User: What is the target, and where does the binder sit on it? I am starting from a 66-residue minibinder.

Target sequence: MSNFEIRVNESYESFKNIDCFENACVVIDNMLRVLENPKNMNIYWKKIVPMIPKAYYDRDPKSDTKEELLYLVCSNSFYLDELFEKAEDEQAINALSKCEQECC

Starting binder: DPEMDRLLRRGRRAALRALAIARASPGDAARYLRRARDHLDGLELGLELSPSPEARRIVEDVRRAL

Folding the sequences together gives this model.
């Protein structure tokens, strides 16, 4: 296989490899990690954390709650952005931006 | 809570921007209307958790626009 064909195949696979369930899971991973610091926890996040669908904890992309997980991220994106910015957490900011751009 | 009211103003801006994009770009309208409604759902939760006269006004502005 030529380098051109390998590069084209990698680019095509990259286009096809948008995984919105994984993107949402990564955002929630970062959210929970940032919320481990009690200074970042508040009444809003105390309400949100119990709403995380079972799909997240099972890491099951076939779960009937996987779309609910994405919806939780997309509907709370401005709160998540504020949380991650205040924590100065670049990894979390980038994960949220990727999920928003690709999946919301 | 003044901090929550500030966050709700950011959410209003996001919702209204999504709505403006939907109206300006018919090919993207369904996506951006859904974005605006998702943002409104987030605003509704914020209002429920931290009610204030400002929060009510912010959420009503978006309700009325959609």
């Amino acid at each position: 296989m030529s380098n051109f064909e390998i590069r084209v195949n990698e680019s095509y696979e990259s286009f096809k490899n948008i995984d919105c369930f994984e993107n949402a899971c990564v955002v929630i991973d970062n959210m929970l990690r940032v919320l481990e610091n009690p200074k970042n926890m508040n009444i809003y996040w105390k309400k949100i954390v119990p709403m995380i669908p079972k799909a997240y904890y099972d890491r099951d992309p076939k779960s009937d709650t996987k779309e609910e997980l994405l919806y939780l991220v997309c509907s709370n994106s401005f709160y998540l952005d504020e949380l991650f910015e205040k924590a100065e957490d670049e990894q979390a900011i980038n994960a949220l931006s990727k999920c928003e751009q690709e999946c919301c | 809570d003044p901090e929550m009211d500030r966050l709700l103003r950011r959410g209003r801006r996001a919702a209204l921007r999504a709505l403006a994009i939907a109206r300006a770009s018919p090919g993207d309208a369904a996506r951006y209307l859904r974005r605006a409604r998702d943002h409104l759902d987030g605003l509704e939760l914020g209002l429920e958790l931290s009610p204030s006269p400002e929060a009510r006004r912010i959420v009503e502005d978006v309700r009325r626009a959609l």

Model: The target is CowN, the N(2)-fixation sustaining protein of Arcobacter nitrofigilis. Its mostly helical site presents the aromatic residues Y44, Y71, F78 and Y79 alongside charged K47, E82, K86 and E100. The binder meets it with helices 1 and 2. Every structure and outcome here is computed, and none is measured. Each trial is compared with the template, the best design so far.

User: The first trial is M4->V in helix 1, where methionine rests against target Y44. Would you keep it or drop it?

Model: Drop it; predicted binding suffers greatly. Valine still touches Y44, but binder E3 loses its salt bridge to target K86, and binder L7 shifts from target E82 toward Y44. The shorter, branched side chain may seat the helix differently.

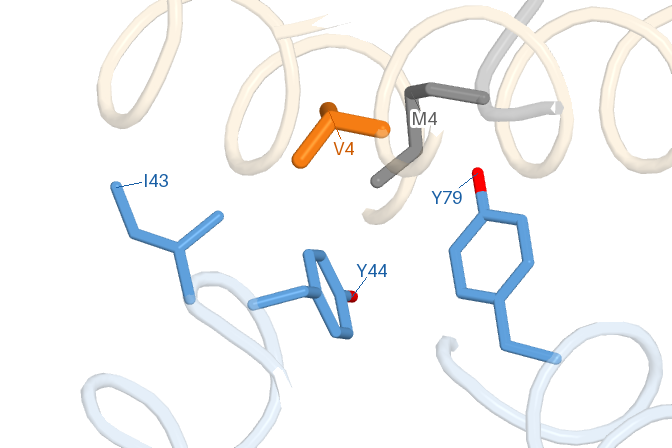
M4->V near target I43, Y44 and Y79, with the old side chain gray, the new one orange and target residues blue. These views use one predicted model apiece and draw its polar contacts as dashes; the description keeps to bonds found in a majority of the models.

User: Binder G11 only grazes target F78. Is G11->Y favourable?

Model: No, it is predicted to be strongly unfavourable. No reliable bound arrangement emerges, perhaps because a ring cannot fit so close to F78.

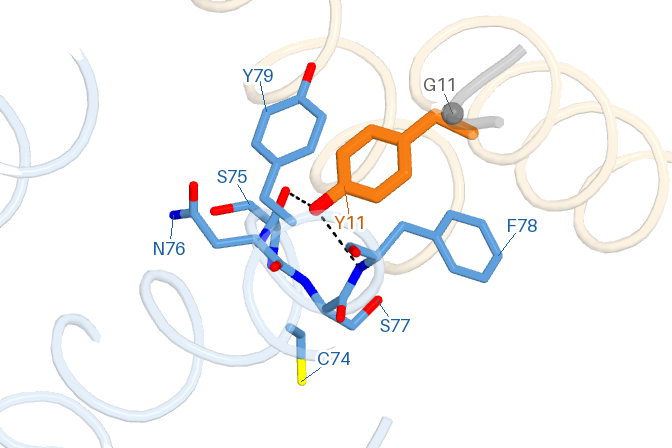
G11->Y beside target S77, F78 and Y79.

User: Binder L47, in helix 2, makes no lasting target contact. Does L47->E bind less or more avidly?

Model: Far less avidly, by prediction. Binder E3 trades its salt bridge with target K86 for a hydrogen bond to N42, and binder R10 loses target D81. The glutamate has no steady contact either, so the cause is unclear.

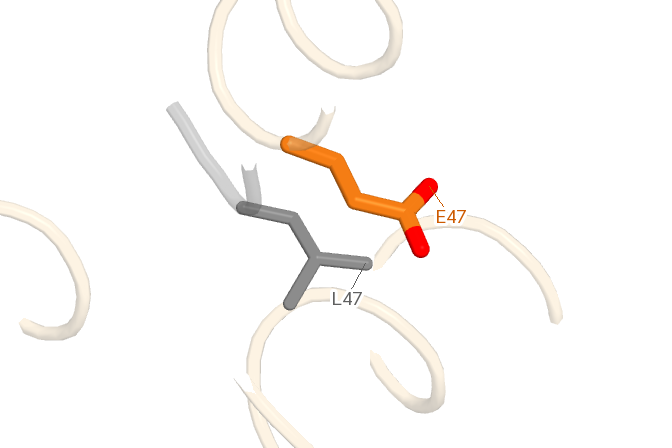
L47->E, with no target residue near enough to draw.

User: Binder R35, in helix 2, hydrogen-bonds to the target's C74 backbone, pairs with E100 and leans on C104. Does R35->M make the binder stick better?

Model: No, modelled binding is much worse. Methionine retains only the C104 contact, suggesting that arginine's charged, hydrogen-bonding tip matters.

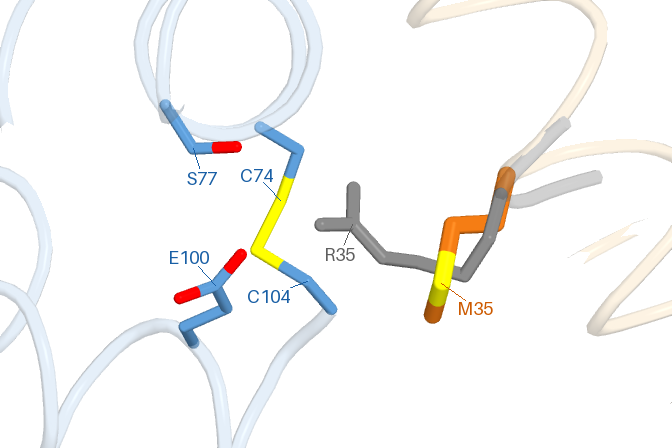
R35->M among target C74, S77, E100 and C104.

User: R35->I replaces that same arginine. Is binding stronger or weaker?

Model: Much weaker in the prediction, with no dependable placement. Like methionine, isoleucine cannot supply those polar bonds, which probably explains both results.

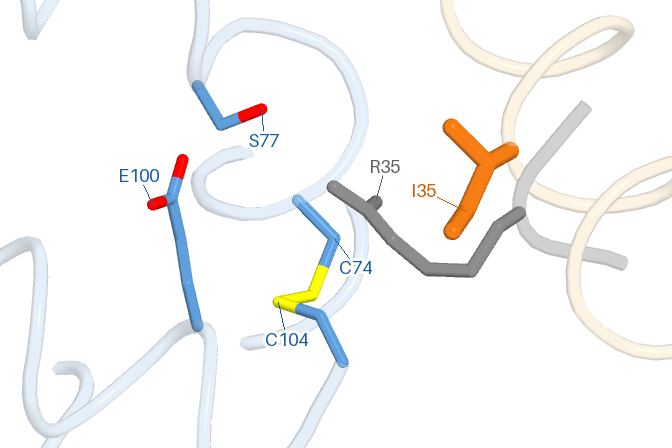
R35->I among target C74, S77, E100 and C104.

User: Binder H39, in helix 2, lies against target F78. True or false: H39->Y binds less tightly than the template.

Model: False; predicted binding is roughly equal, and the template stays. Tyrosine keeps the F78 contact and hydrogen-bonds to target E100, while binder R35 loses its salt bridge there. Gain and loss may cancel.

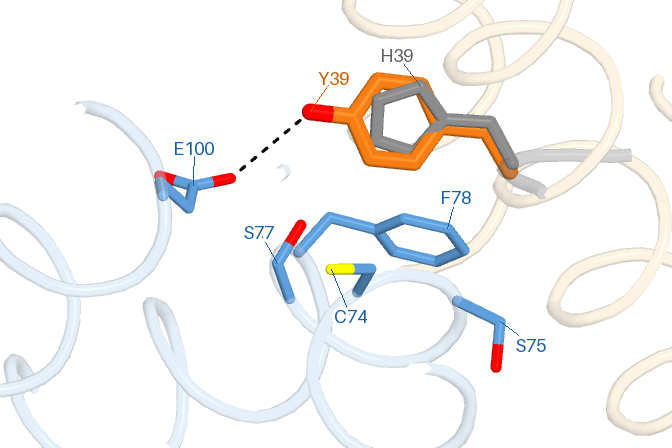
H39->Y near target F78 and E100.

User: M4->I again replaces the methionine touching target Y44. Keep or drop?

Model: Drop it; computed binding falls sharply. Isoleucine meets target I43 instead, and binder L8 loses target Y79. As with valine, branching near the backbone seems a poor substitute for methionine's flexible reach.

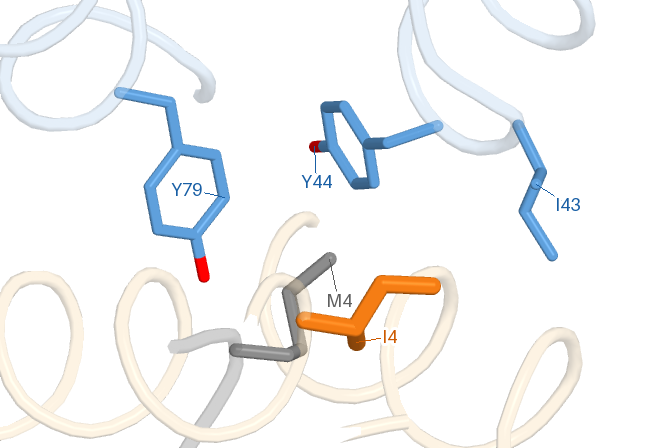
M4->I near target I43, Y44 and Y79.

User: Binder L7 nestles against target Y79 and E82, while binder D41 touches and hydrogen-bonds to target Y71. Is L7->K with D41->L favourable?

Model: No, the pair is predicted to be very unfavourable, leaving the binder's position uncertain. Putting charge into a hydrophobic contact or removing the hydrogen bond could each be responsible.

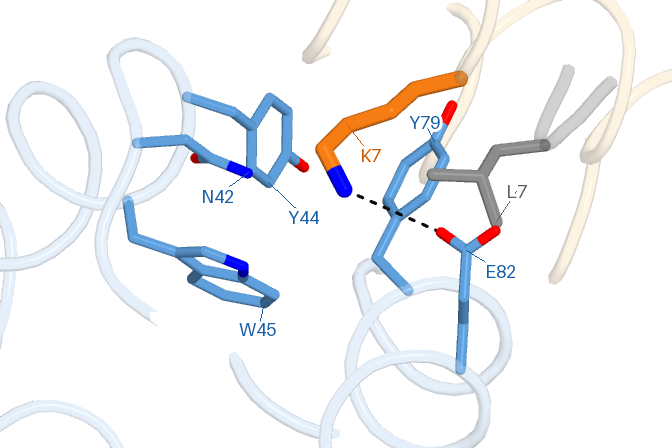
L7->K near target Y44, Y79 and E82.

User: Next, L7->K comes with G46->Y, at a helix 2 glycine that skims target Y44 and Y79. Does this bind less or more avidly?

Model: Much less avidly, the prediction says, and no convincing complex forms. Lysine is common to both pairs but is never tried alone, and the tyrosine could also crowd the interface.

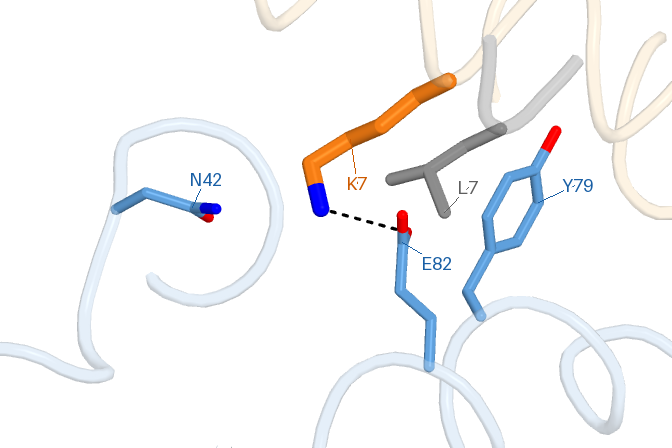
L7->K near target N42, Y79 and E82.

User: Binder L49, in helix 2, contacts target Y44 and K47. Does L49->V make it stick better?

Model: Yes, predicted binding improves, and this becomes the template. Valine keeps both contacts and adds target I43, while binder E48 gains a salt bridge to K47. The smaller side chain may let this part of the helix settle closer.

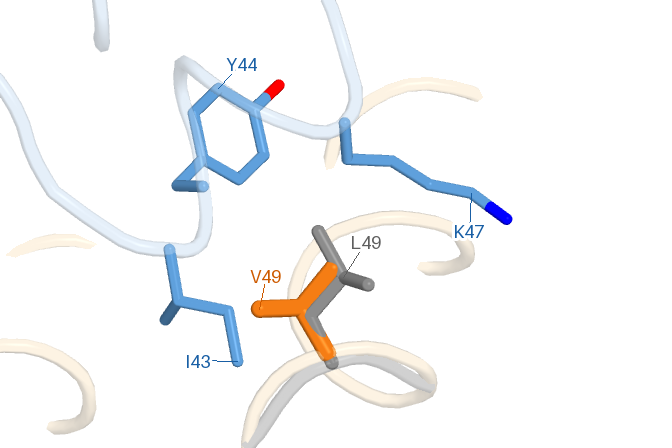
L49->V against target I43, Y44 and K47.

User: Now G11->W joins R35->I. The glycine brushes target F78, and the arginine engages target C74, S77, E100 and C104. Stronger or weaker?

Model: Far weaker, as modelled, without a trustworthy bound structure. R35->I is already damaging alone, and tryptophan may add the crowding suspected for tyrosine at position 11.

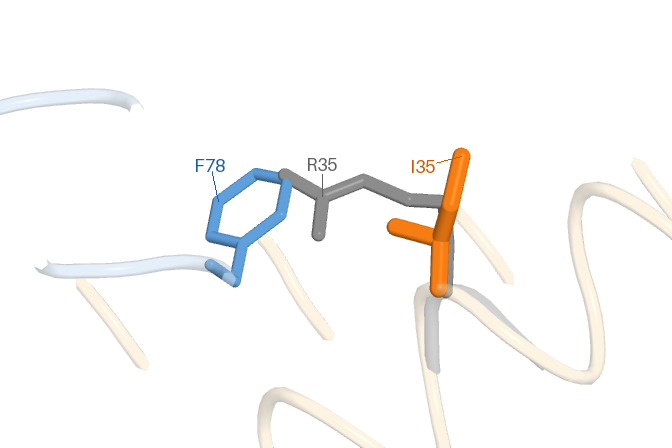
R35->I with target F78, the old binder laid onto the new pose.

User: Binder E3, in helix 1, pairs with target K86 but sits near the like-charged E82. True or false: E3->T binds less tightly.

Model: False; expected binding is about equal, so E3 stays. Threonine makes no steady target contact, and losing an attraction together with a repulsion may balance out.

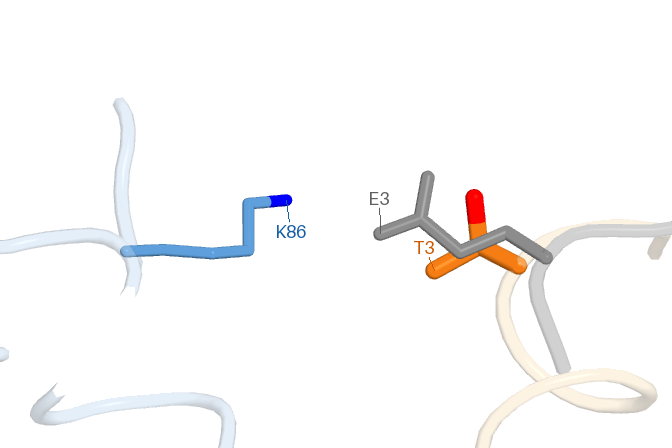
E3->T near target K86.

User: Binder R10 forms salt bridges with target D81, E82 and E85, and binder R31 hydrogen-bonds to the target backbone at Q101 and C104. Would you keep R10->N with R31->S?

Model: Keep it; computed binding improves, and both changes enter the template. Asparagine only grazes E82, serine scarcely reaches C104, and binder R35 gains a hydrogen bond to the C104 backbone. With so much polar contact lost, the contacts do not readily explain the gain.

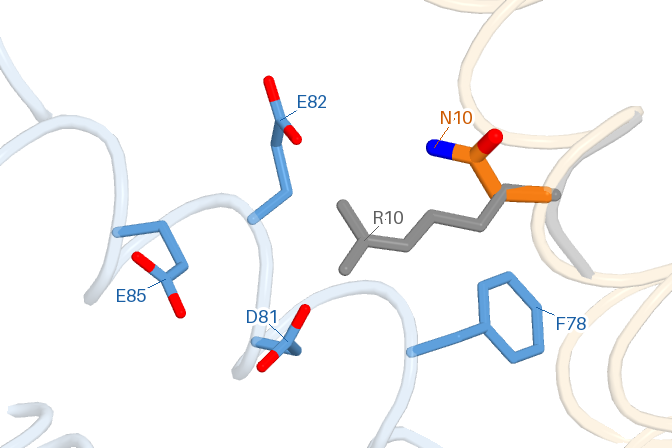
R10->N near target F78, D81, E82 and E85.

User: H39->F replaces the histidine lying on target F78. Is that favourable?

Model: Yes, it is predicted to be favourable, and it joins the template. Phenylalanine stays against F78, while binder R35 leaves the target's C104 backbone to bond again with C74, S77 and E100. The ring probably suits F78 without offering tyrosine's hydroxyl to compete for E100.

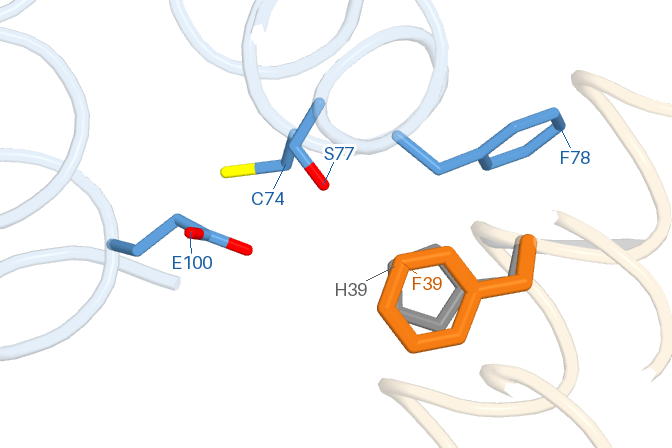
H39->F among target C74, S77, F78 and E100.

User: Binder F39 and L43 both press on target F78. Does F39->H with L43->V bind less or more avidly?

Model: Far less avidly in the prediction, with no reliable placement. Histidine merely restores the previous template, which points to L43->V for the collapse. Valine may be too short to cover F78.

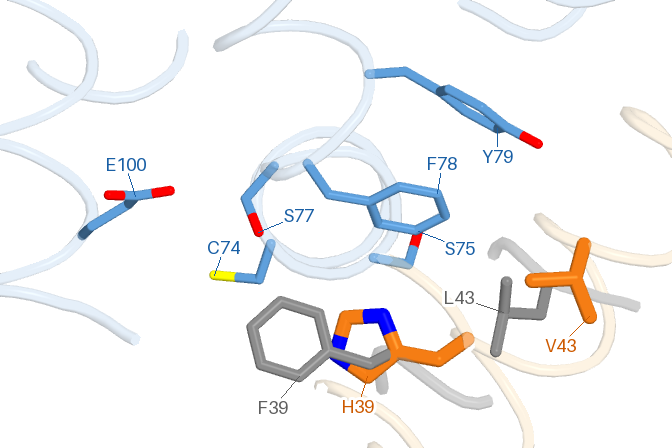
F39->H and L43->V near target F78, Y79 and E100.

User: Binder S31, in helix 2, now has no steady target contact. Does S31->R make the binder stick better?

Model: No, predicted binding stays about level, and serine remains. Arginine only skims target E100, Q101 and C104. This suggests that R10->N drives the earlier paired gain, although position 39 differs between the two trials.

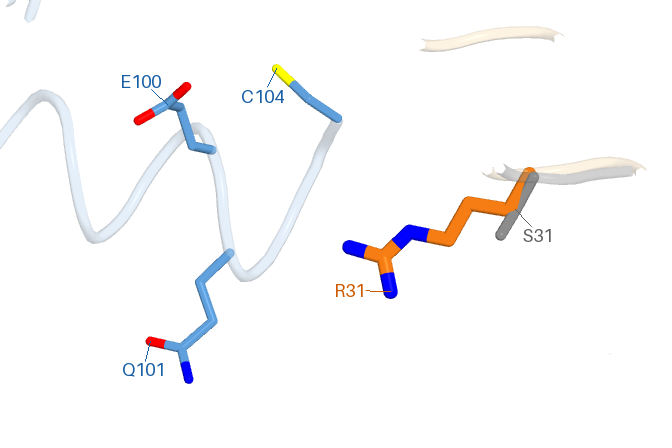
S31->R near target E100, Q101 and C104.

User: Which design is best overall?

Model: The one carrying R10->N, R31->S, H39->F and L49->V. It is predicted to bind far better than the start, with a confidently modelled interface.

Final binder: DPEMDRLLRNGRRAALRALAIARASPGDAASYLRRARDFLDGLELGLEVSPSPEARRIVEDVRRAL

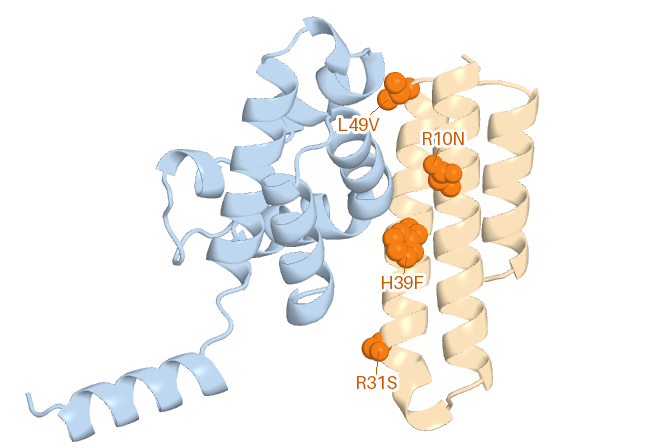
The whole final complex, with the target pale blue, the binder pale orange and side chains that differ from the start as orange spheres.

User: What does this target want from a binder?

Model: The predictions favor a hydrophobic centre with precise polar contacts around it. In helix 1, that means flexible M4 on target Y44, with leucines 7 and 8 on target Y79. In helix 2, it means aromatic F39 and the longer aliphatic L43 on target F78, and compact V49 against target I43, Y44 and K47.

Binder R35 is the best-supported polar anchor, reaching target C74, S77 and E100. Binder D41 bonds to target Y71 and binder E48 to target K47, though neither is tested alone. Binder positions 3 and 31 tolerate small polar residues, and the salt bridges at 10 appear dispensable.

On the binder, the predictions argue against valine or isoleucine at 4, nonpolar residues at 35, large rings at 11, valine at 43 and glutamate at 47. Lysine at 7, leucine at 41 and tyrosine at 46 are suspect, but only from paired changes.